A binder for this site on the GTPase HflX, from a Gammaproteobacteria bacterium, faces a mixed chemical problem: exposed strands present aromatic rings and backbone groups among acidic and basic side chains. It must cover the greasy parts without leaving nearby charges unpaired.

The binder here is a nanobody. All structures and binding outcomes are predictions, with no measured affinity behind them.

Target sequence: MLHAKYPNCIVMSAHRNDDVAMLRQAIVAFFQQDLVEAGLFLPWSAQKLRGEIFSSCVVLEERADGEGAFLRVRGPRQAVKVLAEQISQTL

Starting nanobody: QVQLVESGGGLVQAEGSLRLSCLVSGDISRFFFTGWYRQAPGKQREFVARILEGGGTNYADSVRGRFTISKDNSKKTLYLQMGSLQPEDTAVYYCRLFSLDDYWGQGTQVTVSS

Structure prediction before any mutation:
Amino acid sequence: MLHAKYPNCIVMSAHRNDDVAMLRQAIVAFFQQDLVEAGLFLPWSAQKLRGEIFSSCVVLEERADGEGAFLRVRGPRQAVKVLAEQISQTL
Amino acid sequence: QVQLVESGGGLVQAEGSLRLSCLVSGDISRFFFTGWYRQAPGKQREFVARILEGGGTNYADSVRGRFTISKDNSKKTLYLQMGSLQPEDTAVYYCRLFSLDDYWGQGTQVTVSS
Repeated sequence: MLHAKYPNCIVMSAHRNDDVAMLRQAIVAFFQQDLVEAGLFLPWSAQKLRGEIFSSCVVLEERADGEGAFLRVRGPRQAVKVLAEQISQTL
Repeated sequence: QVQLVESGGGLVQAEGSLRLSCLVSGDISRFFFTGWYRQAPGKQREFVARILEGGGTNYADSVRGRFTISKDNSKKTLYLQMGSLQPEDTAVYYCRLFSLDDYWGQGTQVTVSS
């Protein structure tokens, strides 16, 4: 469940050199990632993806109209790209 | 404090093309999308195309492949390139900016003759 709630976490042991190297690389990658602000349109038919949006990004604002929910999010560029693609595939 | 002014509408023959422009003026800080809607006589206003913050686009099925939405942030202008126009595309076209407030332009008439 830790990976589902904290997708960028690593579960490791400090007694292994490979684990230490992996942690160093993850820390470097985290500080190098680009955070972007973007809009997502979540049609009412794609509500199953709502949980993934909230777990992968910070939802800054949300407003709905008759077509669905519009979200402004902040998150890693790749995470936002994956979410947008997933929404497009459910349409 | 935000104003939207459409232009570029007019009379065009079927199979023709037209480009609509929407100049956005005022203080824009954050928004969900900018886009185009249209209303034909006797019908309800309907969605045409939008650009979400960050660049994602959506199109109504009736215009997909024929219309292209784009924007020029330096000119604060939203565009709708309309190709392969049909009489059924005749409508008043409205620019919309959807933020915490909901802004609409006054509309521009597009008439497609056979």

Numbering runs sequentially along each chain, not by an antibody scheme. Each step changes the nanobody and is judged against the best design so far.

## Step 1

Q: The binder's Phe33, in CDR1, rests on the target's Phe70. What does F33K do?

A: Predicted affinity falls sharply, and no reliable pose emerges. A charged lysine is probably a poor partner for that aromatic surface. The starting design stays.

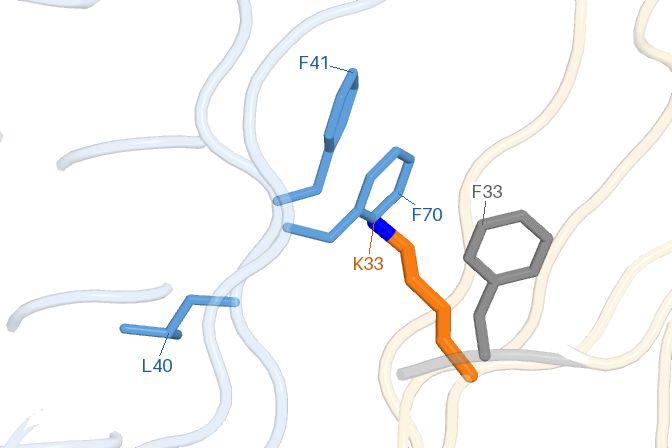
F33K overlaid on the earlier pose near Leu40, Phe41 and Phe70, with the old side chain gray, the new one orange and target residues blue. Only one of the repeated predictions is pictured each time, with dashes for its possible hydrogen bonds; the description keeps to bonds found in a majority of the models.

## Step 2

Q: In CDR2, Leu52 lies against the target's Gly39, Leu40, Phe41 and Phe70, while Gly54 grazes Glu37 and Ala38. Arg96, in CDR3, forms a salt bridge with the target's Asp65. How does L52M+G54D+R96K fare?

A: It is a poorer predicted binder and is dropped. Its placement is uncertain, and no single change can be blamed.

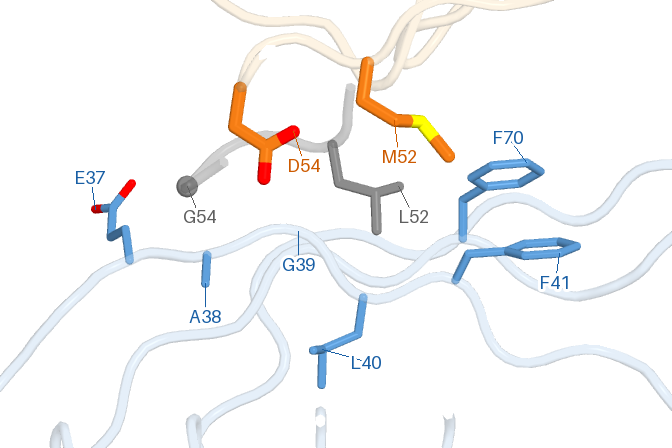
L52M and G54D beside target residues Glu37 to Phe41 and Phe70.

## Step 3

Q: Tyr59, in CDR2, has no steady contact. In CDR3, Phe98 packs against the target's Arg63 and Phe70, and Leu100 touches Glu61 and hydrogen-bonds through its backbone to Arg63. What follows from Y59F+F98M+L100D?

A: Predicted affinity rises, and all three changes are kept. Phe59 still makes no steady contact, Met98 keeps both partners, and Asp100 retains the backbone bond despite nearing the like-charged Glu61. Flexible methionine may fit better, but the contacts do not clearly explain the gain.

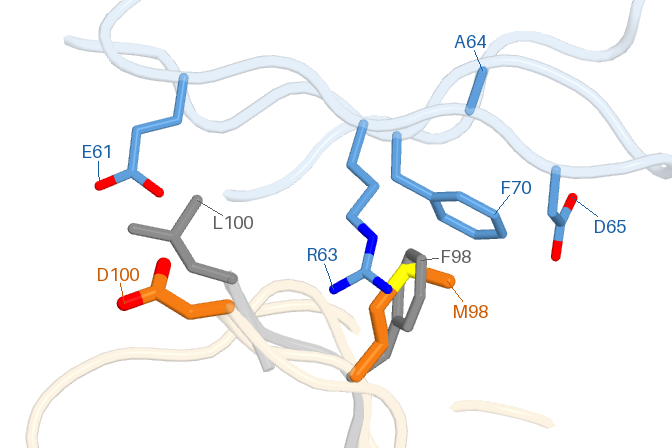
F98M and L100D with the target's Glu61, Arg63, Asp65 and Phe70.

## Step 4

Q: Arg30, in CDR1, pairs with the target's Glu61 and lies against Arg72. Arg50, in CDR2, pairs with Glu67 and touches Phe70, while Asp101, in CDR3, brushes Arg63. What about R30D+R50I+D101Q?

A: It scores far below the best design so far, with no dependable pose, and is discarded. Removing two salt-bridging arginines is a plausible cause, though neither is tested alone here.

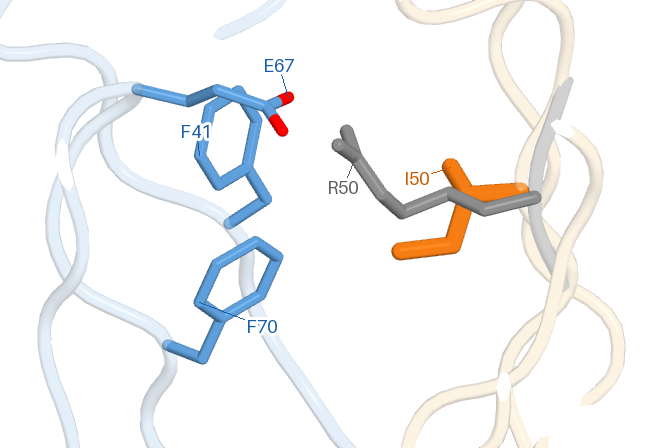
R50I overlaid on the earlier pose near the target's Phe41, Glu67 and Phe70.

## Step 5

Q: The binder's Arg96 now forms salt bridges with the target's Asp65 and Glu67. What does R96K do alone?

A: It is predicted to stabilize the complex and is carried forward. Lys96 has no steady contact in this model, but the binder's Asp102 gains a salt bridge to the target's Arg63, and Leu52 regains contact with Phe70. The smaller cation may let neighboring loops settle, although the binder's Tyr37 loses its hold on Glu67.

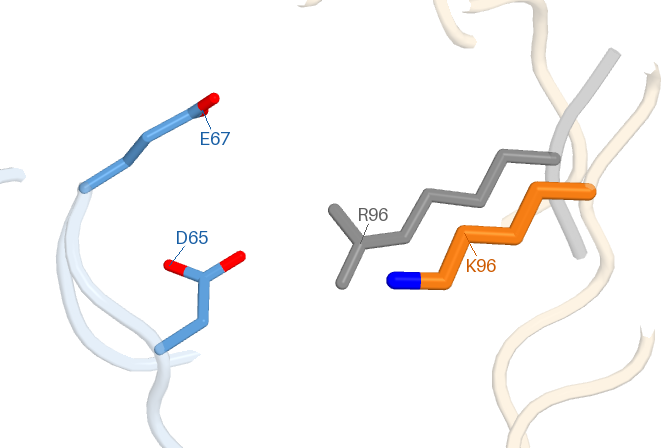
R96K with the target's Asp65 and Glu67.

## Step 6

Q: Leu52 covers the target's Gly39 to Phe41 and Phe70. Its neighbor Glu53 pairs with Arg72 and makes a backbone hydrogen bond with Gly39, while Asp100 only skims Arg63. How does L52Y+E53V+D100N compare?

A: Predicted affinity falls steeply, no clear pose is found, and the set is dropped. Crowding by tyrosine or loss of the salt bridge could each contribute.

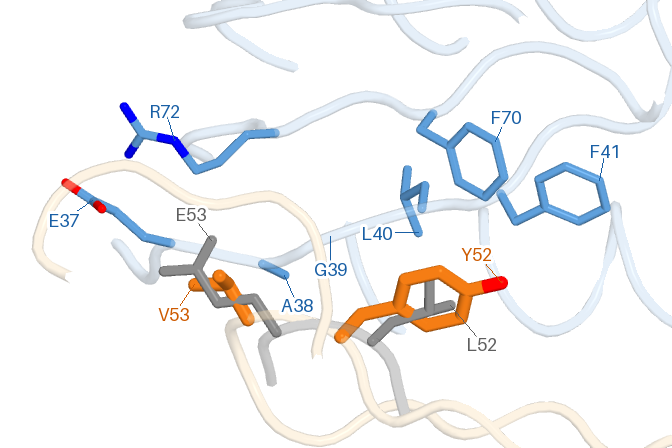
L52Y and E53V beside target residues Glu37 to Phe41, Phe70 and Arg72.

## Step 7

Q: Phe32, in CDR1, lies across the target's Glu61 to Arg63 and Phe70 to Arg72. What is the effect of F32Y?

A: The variant is a much poorer predicted binder, lacks a settled pose and is rejected. The ring's seat may leave no room or partner for an added hydroxyl.

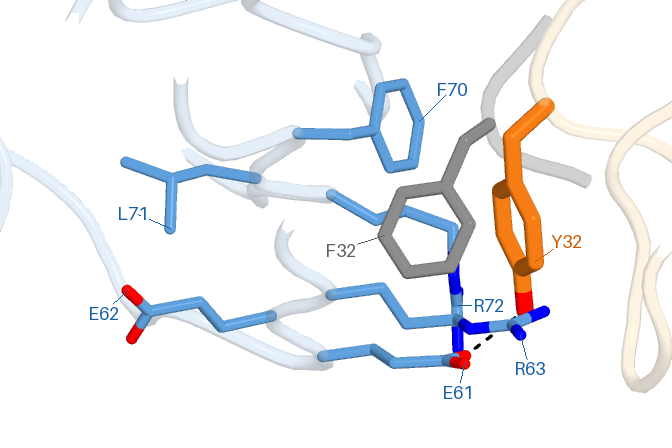
F32Y with target residues Glu61 to Arg63 and Phe70 to Arg72.

## Step 8

Q: Leu52 still contacts the target's Gly39, Leu40, Phe41 and Phe70. What happens with L52F?

A: It is predicted to destabilize the complex greatly, leaving no trustworthy pose, so leucine stays. A rigid ring is probably too bulky here, which would also fit step 6.

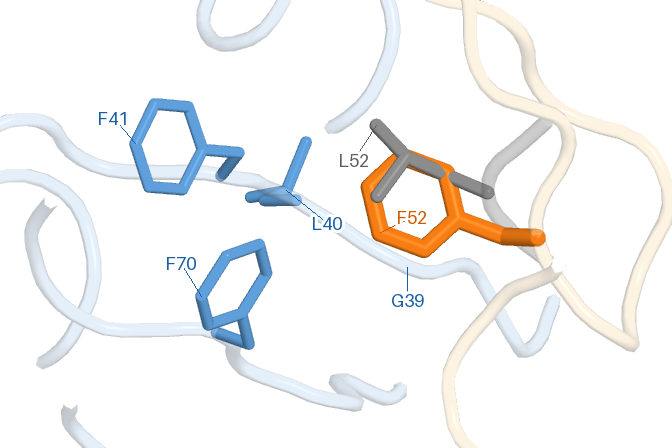
L52F against the target's Gly39, Leu40, Phe41 and Phe70.

## Step 9

Q: Phe32 spans the target strands that carry Arg63 and Phe70. How does F32L fare?

A: It scores far below the best design so far, cannot be placed reliably and is set aside. Together with F32Y, this suggests that the position needs a flat, wholly nonpolar ring.

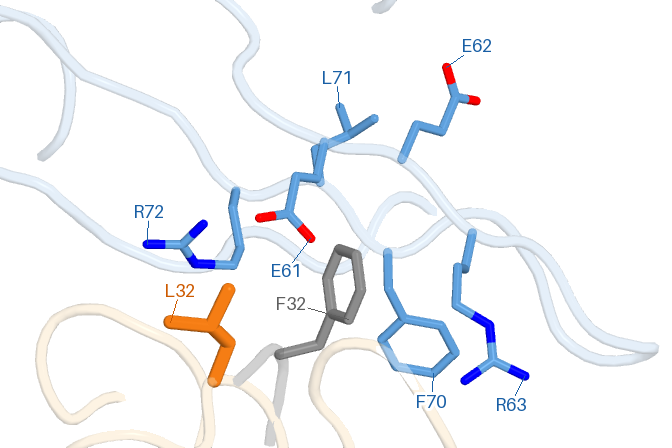
F32L overlaid on the earlier pose near target residues Glu61 to Arg63 and Phe70 to Arg72.

## Step 10

Q: Arg30 pairs with the target's Glu61, Leu52 covers the patch around Phe41, and Asp101 grazes Arg63. What does R30N+L52I+D101T do?

A: Predicted affinity falls, and the changes are not kept. Asn30 loses the salt bridge, Ile52 reaches only Gly39 and Phe41, and Thr101 remains marginal. The binder's Phe32 shifts from the strand bearing Glu61 toward Glu37 and Ala38, suggesting that CDR1 has slipped.

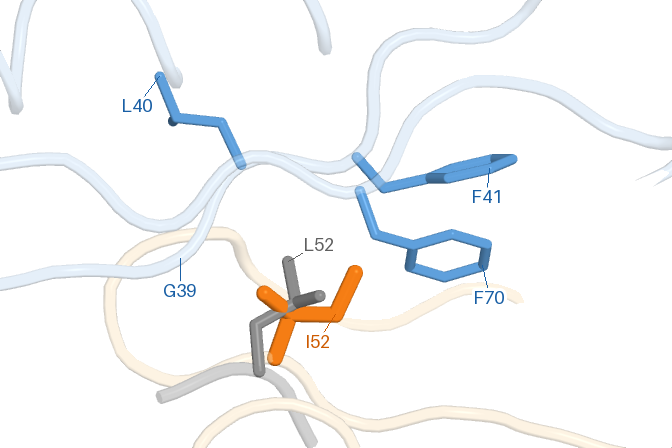
L52I with the target's Gly39, Leu40, Phe41 and Phe70.

## Step 11

Q: Arg30 and Leu52 have those same partners, and Asp100 lightly touches the target's Arg63. What about R30S+L52I+D100F?

A: This is a far poorer predicted binder, with no credible pose, and it is dropped. As in step 10, losing the cation and branching position 52 may both hurt; the part played by Phe100 cannot be separated.

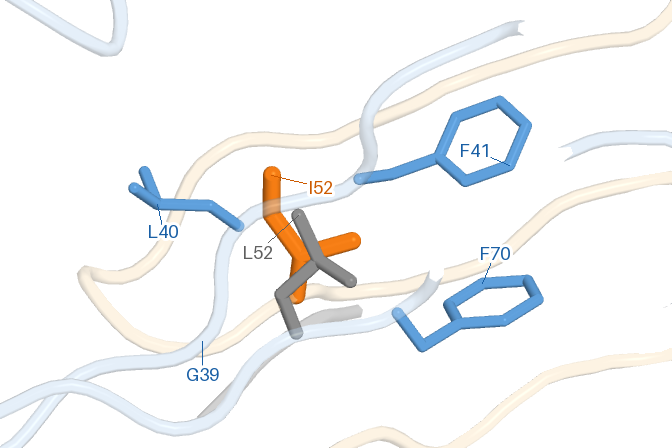
L52I overlaid on the earlier pose near target residues Gly39 to Phe41 and Phe70.

## Step 12

Q: Ser99, in CDR3, hydrogen-bonds through its backbone to the target's Arg63. What follows from S99Y?

A: Predicted affinity falls a long way, so serine stays. The backbone bond survives, while the binder's Phe32 loses contact with Arg72. The large ring may disturb loop packing, but these contacts hardly explain so large a loss.

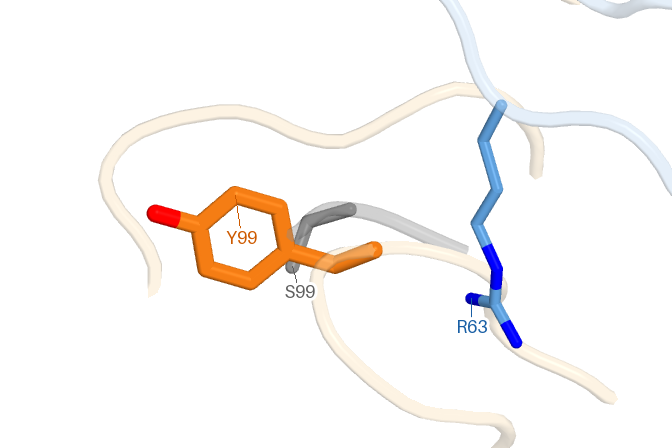
S99Y beside the target's Arg63.

## Step 13

Q: Asn58, in CDR2, only just reaches the target's Phe41. What does N58Q do?

A: The variant scores above the best design so far and replaces it. Gln58 hydrogen-bonds to the backbone of Phe41 and packs against Leu91; its extra methylene probably supplies the reach. The binder's Phe33 also meets Phe41, and Tyr37 regains Glu67, though CDR1 loses some other contacts.

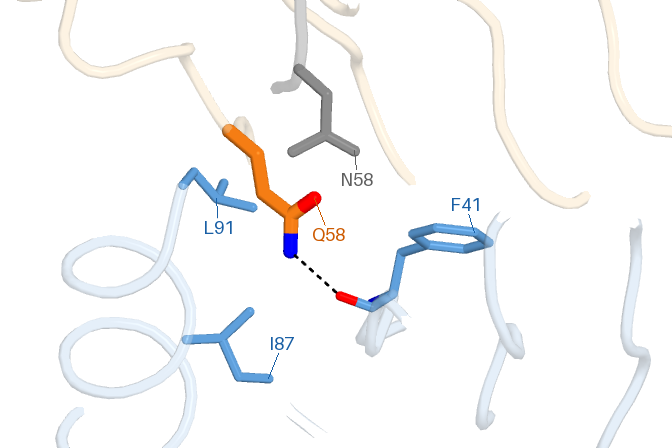
N58Q with the target's Phe41, Ile87 and Leu91.

## Step 14

Q: Leu52 sits on the target's Gly39 to Phe41 and Phe70, while Gly54 and Gly56, also in CDR2, have no steady contacts. How does L52M+G54D+G56M compare?

A: It is a better predicted binder, and all three changes are kept. Met52 packs against Gly39, Phe41 and Phe70, and Met56 against Ala38. Asp54 hydrogen-bonds to the backbone of Gly39, while the binder's Glu53 loses its bond there. Fuller coverage of this strand may explain the gain. Two of these changes were in the poorer variant of step 2, so context appears to matter.

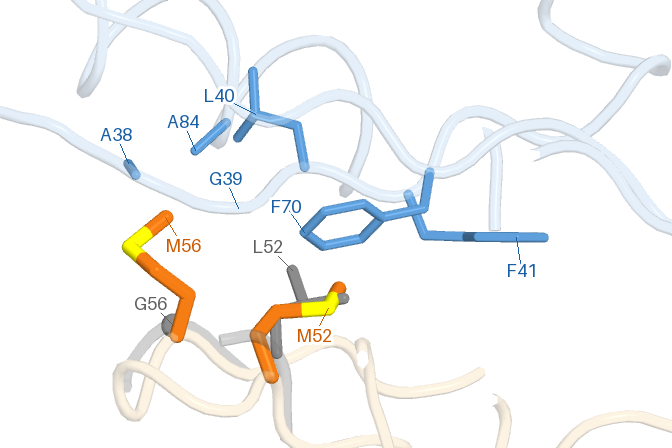
L52M and G56M with target residues Ala38 to Phe41, Phe70 and Ala84.

## Step 15

Q: Arg50 now lies against the target's Phe41 and forms a salt bridge with Glu67. What is the effect of R50V?

A: It is predicted to destabilize the complex severely and is rejected. Val50 scarcely reaches Phe41, the salt bridge disappears, and the binder's Tyr37 loses its hydrogen bond to Glu67. Arginine's length and charge both seem useful, consistent with step 4.

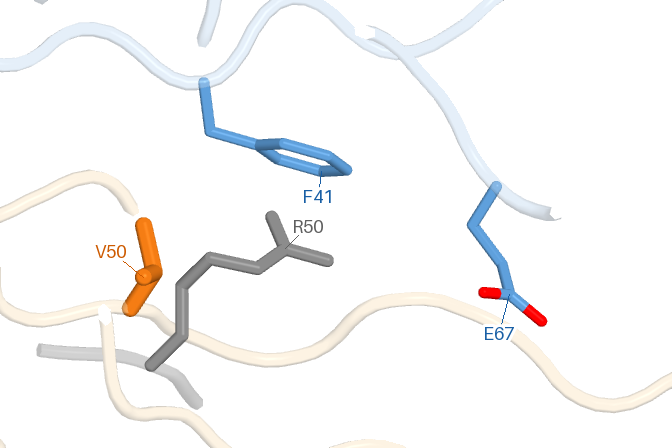
R50V with the target's Phe41 and Glu67.

## Step 16

Q: In the current model, the binder's Lys96 forms a salt bridge with the target's Asp65. What happens with K96V?

A: Predicted affinity falls sharply, with no convincing pose, and lysine stays. This acidic corner probably needs a cation, even though lysine scores above arginine.

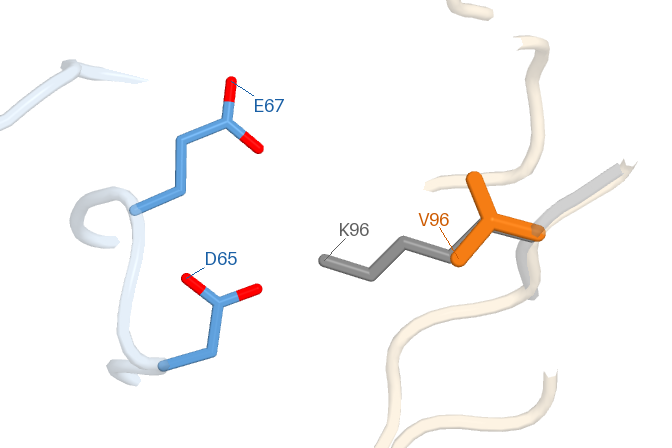
K96V overlaid on the earlier pose near the target's Asp65 and Glu67.

## The resulting design

The overall best comes from step 14 and carries L52M+G54D+G56M+N58Q+Y59F+R96K+F98M+L100D. It is a far better predicted binder than the start, with a confidently modelled interface.

Final nanobody: QVQLVESGGGLVQAEGSLRLSCLVSGDISRFFFTGWYRQAPGKQREFVARIMEDGMTQFADSVRGRFTISKDNSKKTLYLQMGSLQPEDTAVYYCKLMSDDDYWGQGTQVTVSS

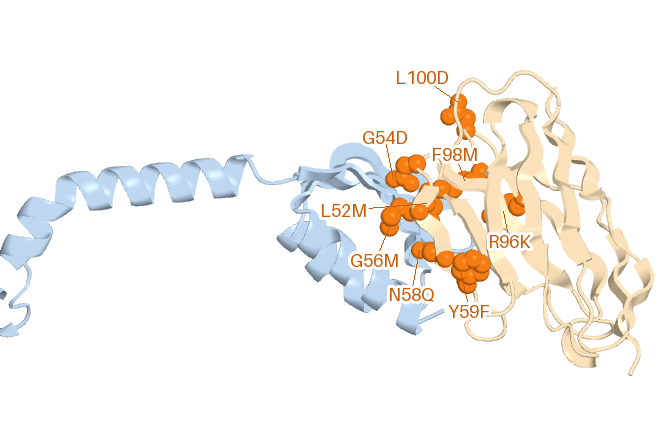
The final complex, with the target pale blue, the binder pale orange and the changed side chains as orange spheres.

## What this target wants

The predictions favor nonpolar cover over the target's Phe41 and Phe70: phenylalanine at binder positions 32 and 33, and leucine or methionine at 52. Met98 also fits here, though it is never tested alone.

Around that center, they favor cations facing the target's acids: Arg50 with Glu67, Lys96 with Asp65 and, less certainly, Arg30 with Glu61. The target's Arg63 pairs with the binder's Asp102 and the backbone at 99 and 100. Polar side chains that reach the target's exposed backbone also suit the site, most clearly Gln58 at Phe41, and possibly Asp54 at Gly39.

They argue against lysine at binder position 33, tyrosine or leucine at 32, aromatic rings at 52, a bulky tyrosine at 99, and short hydrophobic replacements for the cations at 50 and 96.